The last residue of the target is a glycine, and so is the one before it. Together they end a short, flexible tail with almost no side chain to grip, so a binder has to meet the backbone and whatever surrounds it. The target is a bacterial MoaD/ThiS family protein, a family of small sulfur carriers that work through this tail. The binder is an antibody Fv, numbered here straight along each chain, not by an antibody scheme.

Target: MNIDVKLIGLFQTGRFKQEDRDYPFGTKVQDVFDDLCLPQQHFGAVLIEGVHAASDTVLVEGDRLVLLPFVDGG

Starting design, the first reference: VH: QVQLQQPGTDLVKPGASVKLSCKASGYIDDDVYFHWVKQRPGQGLEWIGNILLDIGFQNQNEKFKNKATLTVDKSSSTAYMHLSSLTSEDSAVYYCAIKGINLNYWGQGTTLTVSS VL: DIVMTQSQKFMSTSVGDRVSVTCKASQNVGDYVAWYQQKPGQSPKALIYSASTRFSGVPDRFTGSGSGTDFTLTISDVQSEDLTEYFCEQGKNMTSTFGGGTKLEIK

In silico complex, binder last:
């Protein structure tokens, strides 16, 4: 299953800005987050095809996933 | 090294609309959020919303949902806030700020006066 | 929906004193709290982020502490330029709310 993954801000550090990635059928957003070793404390928002999604959303072929960290509020 | 340019004043009539601008000068990455903050004379700070320069993802204070519309122009590193159906309650200083990794910079604010 | 309450609108202090400005969140905001200084006629200046980390260039007499719902900005060895207004801000869940502000005045 091929997913387009875009990382915003601090999630890019040591990784990438945008990349096509292969994941098994049934992969959830949280699984991608964990695979990329993203800091859970900075989990902010998830967009799939530009629409807000939950971390337990199951991905499908060709999804465009954007992972956003928390906006600095302090 | 980043400076935020906002018009100093704007005078408008009740019922009109205005589009406030906030231009970042100097180098910025597109992974920053522009924030908008309202401050009436002698009052505290009121957060209106933010918008991510890169993709236009935004969050808004529900209070301003029908008052303020946020946009960005990525190519010019400029944020805009459109305020509609202006009343005297909208007379305030409107700040923009950039927040991101190790960044928390504020513009000088635009003083908006809504008067007949 | 998260309310930030600064219970004291005014506080009196003297140069050289230690003063603490408090801020209480209506629900748990973790450490997603910032502190700002605002002088009359000026835009806010950020002092503290993540509840306790100073921004670069901020004097070490400014100390942030707290987590969850109770937060404190402590100013040790108060200087005359510190006699101005302070705001807390929470940034949990990608939105923001400011406290009502606390003005430090000469005793």
């Amino acid at each position: 299953m091929n997913i387009d993954v875009k990382l915003i801000g601090l999630f890019q550090t040591g990784r990438f800005k945008q990349e096509d990635r292969d994941y098994p059928f049934g992969t959830k957003v949280q699984d991608v987050f964990d695979d990329l070793c993203l800091p859970q404390q900075h989990f902010g928002a998830v967009l799939i095809e530009g629409v807000h999604a939950a971390s337990d959303t199951v991905l499908v072929e060709g999804d465009r996933l954007v992972l956003l960290p928390f906006v600095d509020g302090g | 090294q980043v400076q935020l340019q906002q018009p100093g004043t704007d005078l408008v009539k009740p019922g009109a609309s205005v589009k406030l601008s906030c231009k970042a000068s100097g180098y910025i990455d597109d992974d920053v959020y522009f924030h908008w903050v309202k401050q009436r004379p002698g009052q505290g700070l009121e957060w209106i919303g933010n918008i991510l320069l890169d993709i236009g993802f935004q969050n808004q204070n529900e209070k301003f949902k029908n008052k303020a519309t946020l946009t960005v122009d990525k190519s010019s590193s400029t944020a805009y806030m459109h305020l509609s159906s202006l009343t005297s309650e909208d007379s305030a200083v409107y700040y923009c700020a950039i927040k991101g990794i190790n960044l928390n910079y504020w513009g000088q604010g635009t003083t908006l006066t809504v008067s007949s | 929906d998260i309310v930030m309450t600064q219970s004291q609108k005014f506080m009196s202090t003297s140069v050289g004193d230690r003063v603490s400005v408090t801020c209480k969140a209506s629900q748990n905001v973790g450490d997603y709290v910032a502190w700002y200084q605002q002088k009359p006629g000026q835009s806010p200046k950020a002092l503290i982020y993540s509840a306790s980390t100073r921004f670069s260039g901020v004097p070490d007499r400014f100390t942030g502490s707290g987590s969850g719902t109770d937060f404190t900005l402590t100013i040790s060895d108060v200087q005359s330029e510190d006699l101005t207004e302070y705001f807390c801000e929470q940034g949990k869940n990608m939105t923001s709310t400011f406290g009502g502000g606390t003005k430090l005045e000469i005793k």

The site has three parts: the tail from F70 to G74, with D72 as its one acid; a greasy strand surface including I8, A45, L47 and L68; and two lysines, K6 and K17. All structures and outcomes here are computed, not measured: they are a model's plausible expectations, and nobody has tested them. Each round mutates the current reference, and a variant replaces it only if it is predicted to bind better.

The first round pairs heavy-chain Y33A with light-chain V33I. Y33, in CDR-H1, rests on the target's V71; V33, in CDR-L1, only grazes G73 and G74. It is a pair whose predicted consequences are reported here: binding worsens, by a lot. The reference stays. The model gives no trustworthy placement, so new contacts can't be read; losing the tyrosine ring probably leaves a gap by the tail.

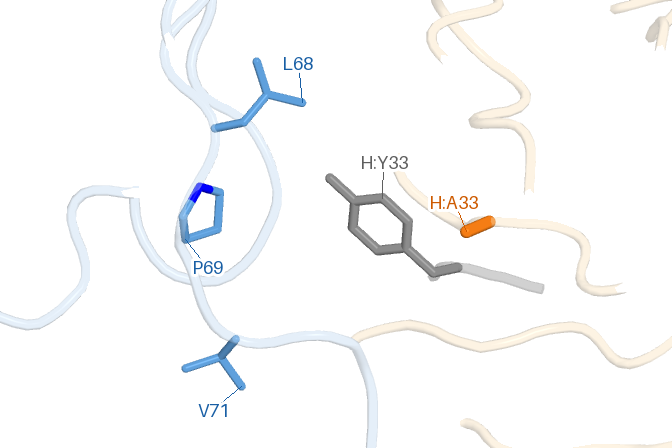
Heavy-chain Y33A, with the old side chain gray, the new one orange and the target's L68, P69 and V71 blue. In every panel, a dashed line is a polar contact in that particular model; the text goes by what most predictions agree on, which may be fewer bonds.

The next round combines heavy-chain D31H, D54N and F57I. In the reference, D31 in CDR-H1 sits against G9, while in CDR-H2 D54 forms a salt bridge with K6 and F57 covers A45, L47 and L68. The triple substitution greatly reduces predicted affinity for the target, and the reference stays. The new pose is too uncertain to interpret, but asparagine has no charge to offer K6, which likely hurts.

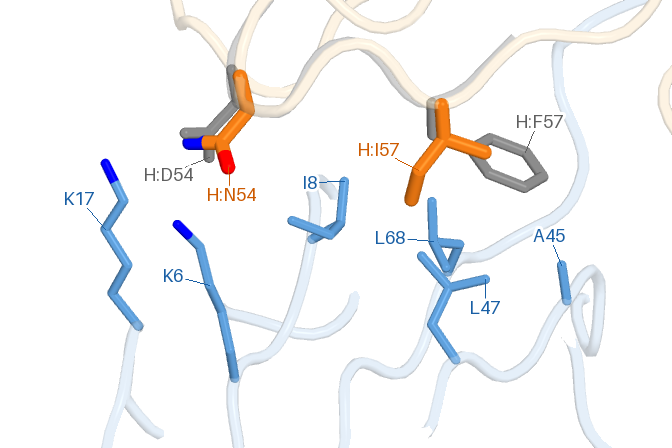
Heavy-chain F57I and D54N laid onto the reference's pose, near the target's K6, I8, K17, A45, L47 and L68.

Now heavy-chain I55R and G100K. I55, in CDR-H2, lies lightly against K6, L47, V66 and L68; G100, in CDR-H3, has no steady contact. If I had to sum up the pair in a word, it'd be worse, and the model predicts a large drop. The reference stays. No reliable contacts come out of the model; a plausible problem is arginine's positive charge arriving near K6.

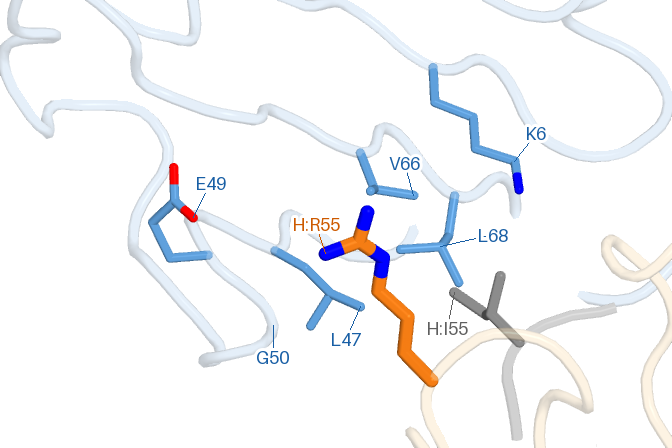
Heavy-chain I55R, near the target's K6, L47, E49, G50, V66 and L68.

This round has heavy-chain D31H and I101F with light-chain V33Q. D31 touches G9, I101 in CDR-H3 covers L10, and V33 is at the edge of G73 and G74. In the event of all three, affinity for the target will probably decrease, so the reference stays. The pose is unreliable, and nothing in it says which mutation matters; the larger ring at 101 may simply fit poorly.

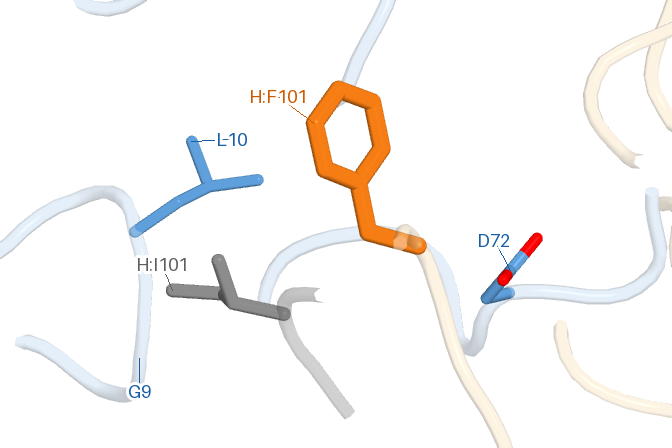
Heavy-chain I101F laid onto the reference's pose, near the target's G9, L10 and D72.

Heavy-chain F57V comes with light-chain S50D. F57 covers A45, L47 and L68, and S50, in CDR-L2, makes a backbone-to-backbone hydrogen bond with G74. The double variant shows poorer predicted binding, and the reference stays. Its contacts can't be trusted, but valine is much smaller than phenylalanine and probably covers less of the greasy strands.

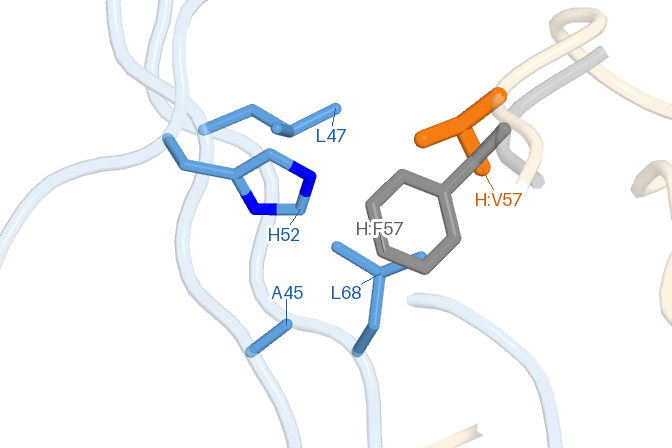
Heavy-chain F57V, near the target's A45, L47, H52 and L68.

Heavy-chain Y33F and light-chain M94I go together next. Y33 rests on V71; M94, in CDR-L3, lies against G44 and F70. It is a pair whose modelled consequences are these: binding worsens. The reference stays. With no dependable pose, the cause is open, though isoleucine's shorter, branched side chain may reach the strand less well than methionine's.

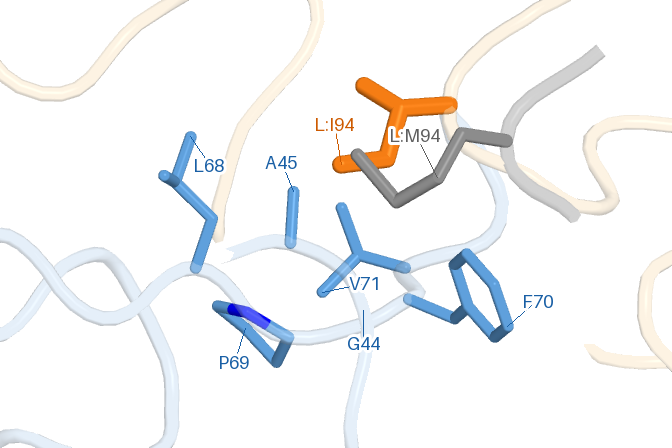
Light-chain M94I, near the target's G44, A45, L68, P69, F70 and V71.

Position 94 comes up again, as light-chain M94F with G91S and heavy-chain I101L. M94 touches G44 and F70, G91 in CDR-L3 lightly meets V71 and G73, and I101 covers L10. The triple substitution enhances predicted affinity for the target, and this variant becomes the new reference. F94 now spans G44, A45, P69 and F70, the S91 side chain hydrogen-bonds to the backbone of D72, and L101 only brushes L10. The broad aromatic face is a likely contributor, but the three aren't separated.

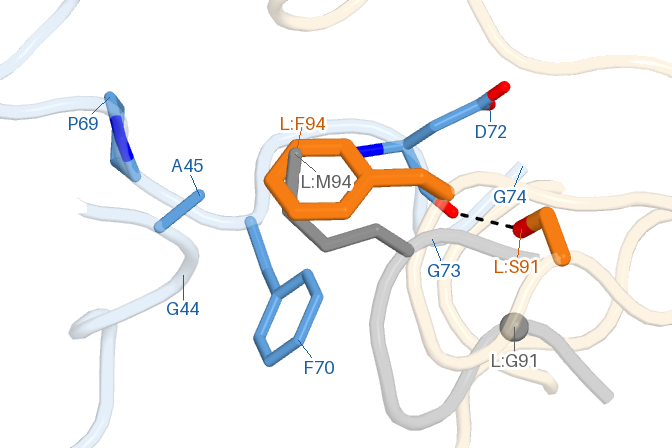
Light-chain M94F and G91S, near the target's G44, A45, P69, F70, D72, G73 and G74.

The light chain then takes D31M, N93E and F94T. D31, in CDR-L1, is just within reach of G73, N93 in CDR-L3 sits on F70, and F94 has the wide contact just described. If I had to sum up the set in a word, it'd be worse, with a large predicted loss. The reference stays. The model has no firm pose to offer; threonine is small and partly polar, a probable poor match for a greasy surface.

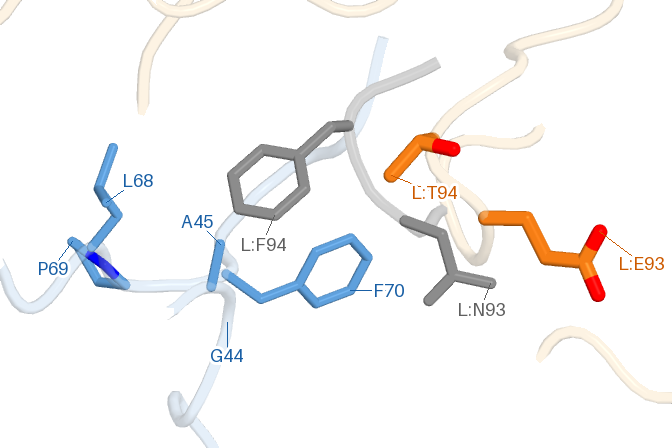
Light-chain F94T and N93E, near the target's G44, A45, L68, P69 and F70.

Light-chain Y49F and F94I follow. Y49 is a framework residue resting on G74, and F94 covers G44, A45, P69 and F70. In the event of both, predicted affinity for the target will probably decrease, and by a lot. The reference stays. The new contacts are unresolved, but isoleucine keeps the greasiness and drops the flat ring, which may be what F70 and its neighbors miss.

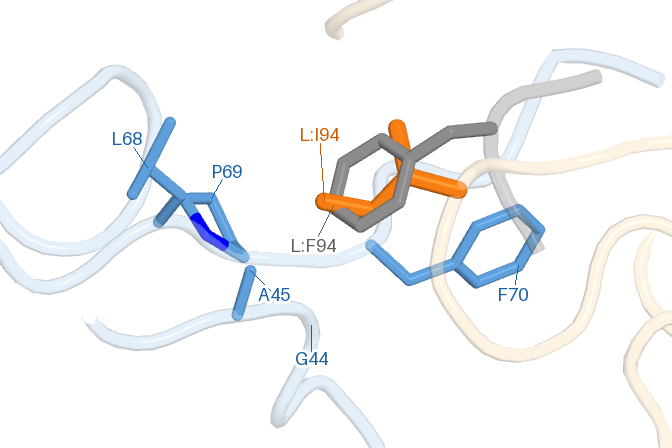
Light-chain F94I, near the target's G44, A45, L68, P69 and F70.

Next, heavy-chain K99R joins light-chain F94Q. K99, in CDR-H3, lightly meets D72 and G74; F94 holds its strand-and-tail patch. The double variant shows far poorer predicted binding, so the reference stays. The R99 side chain gains a hydrogen bond to the backbone of G73, but Q94 keeps only F70, and light-chain Y32 and Y49 lose their glycine contacts. A polar side chain probably can't replace the ring on this patch.

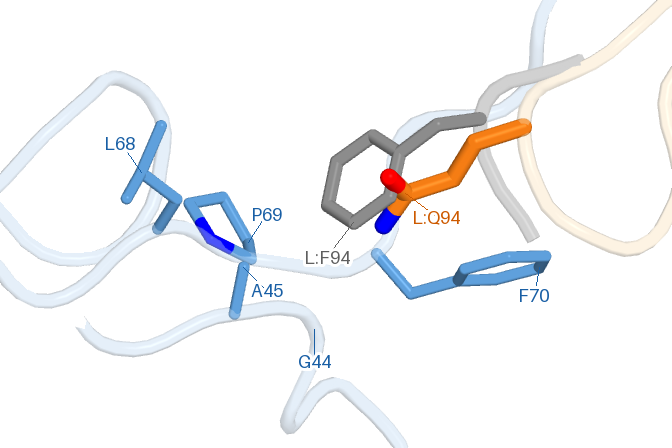
Light-chain F94Q, near the target's G44, A45, L68, P69 and F70.

K99R returns, this time with heavy-chain G100L. K99 is still only lightly in touch with D72 and G74, and G100 has no steady contact. It is a pair whose predicted consequences are reported here: binding improves, by a wide margin. This is the new reference. R99 forms a salt bridge with D72, L100 settles on V71 and G74, and the whole pose shifts, bringing the side chain of heavy-chain H35 into a hydrogen bond with the backbone of G73. Opposite charges and added greasy contact likely both help, in unknown shares.

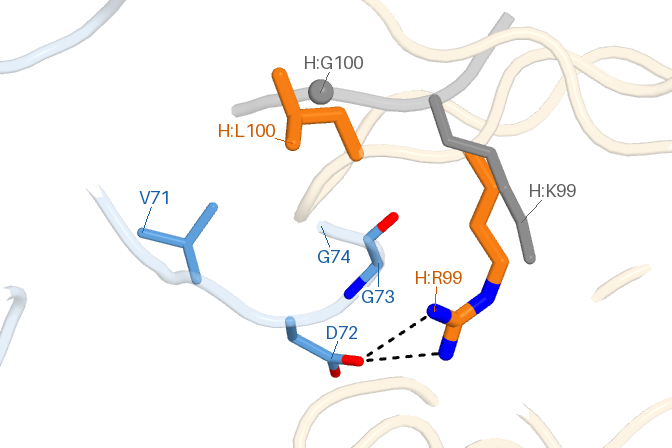
Heavy-chain G100L and K99R, near the target's V71, D72, G73 and G74.

Heavy-chain D54E and F57L are next. D54 pairs with K6, and F57 now covers A45, L47, H52 and L68. The double substitution reduces predicted affinity for the target, and the reference stays. E54 keeps the K6 salt bridge and adds one with K17, yet L57 only skims L47, H52 and L68. The lost ring contact probably outweighs the extra charge pairing.

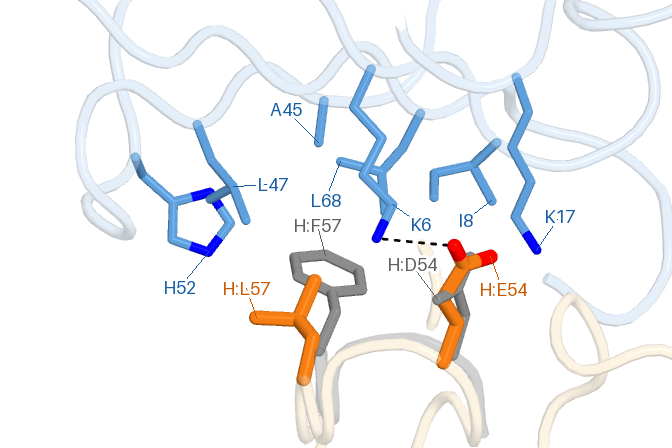
Heavy-chain D54E and F57L, near the target's K6, I8, K17, A45, L47, H52 and L68.

Light-chain G30N and K92I come together. G30, in CDR-L1, has no steady contact, and K92, in CDR-L3, just reaches F70. If I had to sum up the pair in a word, it'd be better, as the model predicts, and it becomes the new reference. Neither new residue holds the target steadily. The gains are next door: the light-chain Y32 side chain hydrogen-bonds to the backbone of F70, and S91 touches G73. How the mutations bring this about isn't clear from the contacts.

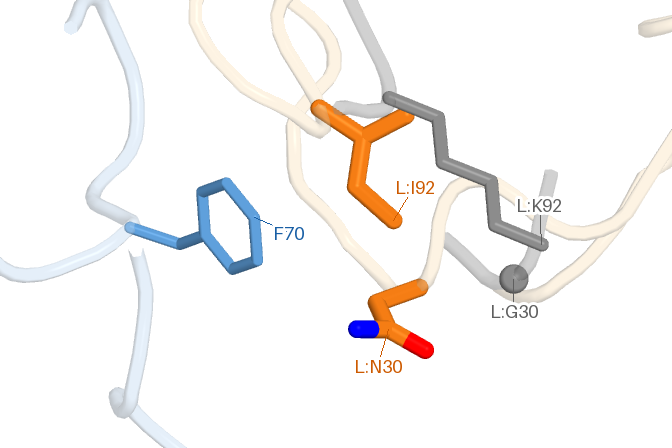
Light-chain K92I and G30N, near the target's F70.

This round removes three contacts with heavy-chain D30G and D54L and light-chain Y32L. D30, in CDR-H1, pairs with K17, D54 with K6, and Y32, in CDR-L1, holds F70, V71 and D72. In the event of all three, predicted affinity for the target will probably decrease, and sharply. The reference stays. Heavy-chain D29 takes over K17, but L54 only grazes K6 and I8, and L32 keeps just D72. Losing the charge pairing at K6 is a likely part of the cost.

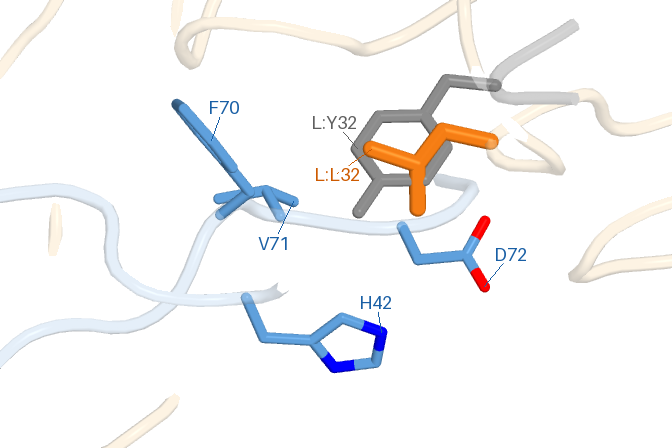
Light-chain Y32L, near the target's H42, F70, V71 and D72.

Heavy-chain Y33E is tried with L100I. Y33 now rests on G74, and L100 lies lightly along V71 to G74. The double variant shows far poorer predicted binding, so the reference stays. No settled pose emerges; glutamate swaps a ring for a negative charge near a tail that already carries D72, a plausible source of trouble.

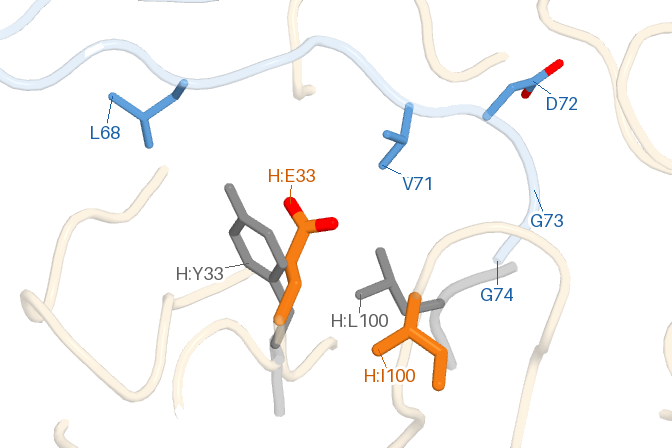
Heavy-chain L100I and Y33E, near the target's L68, V71, D72, G73 and G74.

Y32L comes back on the light chain, now with heavy-chain D31N. Y32 holds F70, V71 and D72, and D31 sits against G9. It is a pair whose modelled consequences are these: binding worsens. The reference stays. N31 still touches G9, while L32 keeps F70 and D72 but loses V71 and the hydrogen bond to the backbone of F70. Leucine has no hydroxyl to make that bond, a likely share of the loss.

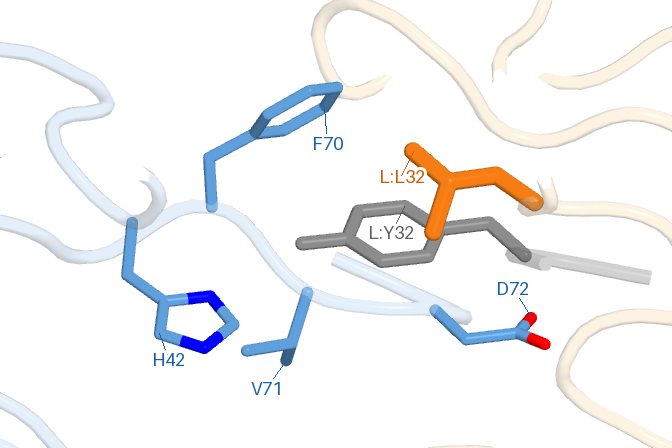
Light-chain Y32L, near the target's H42, F70, V71 and D72.

Last come heavy-chain R99K and L100G, which restore the starting residues at both positions. R99 has its salt bridge with D72, and L100 lies along the tail. The double substitution greatly reduces predicted affinity for the target, and the reference stays. K99 only grazes G73, G100 only G74, and the backbone hydrogen bond between heavy-chain L101 and D72 disappears. The missing salt bridge and greasy contact probably both count.

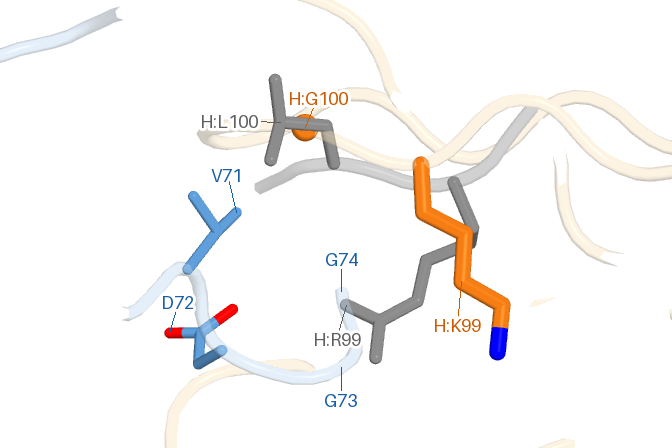
Heavy-chain L100G and R99K, near the target's V71, D72, G73 and G74.

The overall best is therefore the variant from the G30N and K92I round, predicted to bind far better than the starting design.

Final design: VH: QVQLQQPGTDLVKPGASVKLSCKASGYIDDDVYFHWVKQRPGQGLEWIGNILLDIGFQNQNEKFKNKATLTVDKSSSTAYMHLSSLTSEDSAVYYCAIRLLNLNYWGQGTTLTVSS VL: DIVMTQSQKFMSTSVGDRVSVTCKASQNVNDYVAWYQQKPGQSPKALIYSASTRFSGVPDRFTGSGSGTDFTLTISDVQSEDLTEYFCEQSINFTSTFGGGTKLEIK

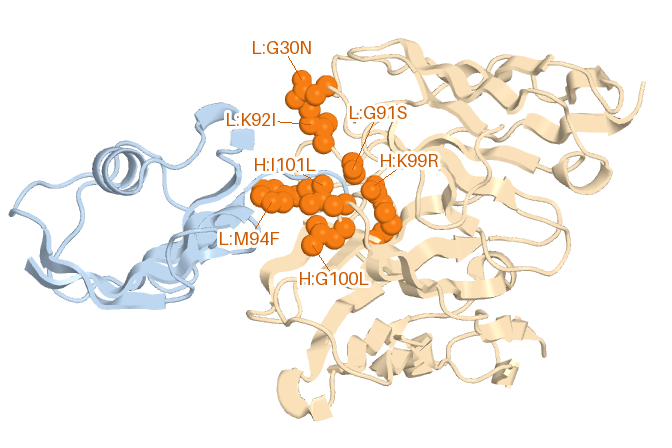
The whole final complex, with the target pale blue, the binder pale orange and the side chains that differ from the start shown as orange spheres.

What does this target want from a binder? Every round changes at least two residues, so these are leanings in the predictions, not isolated effects. Around the tail, they favor arginine at heavy-chain 99 to pair with D72, with leucine beside it at 100; arginine without that leucine, and alongside F94Q, does poorly. Light-chain 94 favors phenylalanine against G44, A45, P69 and F70, since isoleucine, threonine and glutamine all appear in losing rounds. Tyrosines at heavy-chain 33 and light-chain 32 look worth keeping, as do the small, polar S50 and S91 of the light chain.

Away from the tail, heavy-chain F57 suits the greasy strands, and isoleucine, valine and leucine there all come with losses. Acids at heavy-chain 30 and 54 answer K17 and K6; glutamate at 54 keeps its pairing, but its one round also loses F57, so it remains open. The benefit of N30 and I92 in the light chain is unexplained. The predictions advise against positive charge near K6, added negative charge near D72, and small or polar replacements where a ring covers the greasy surface.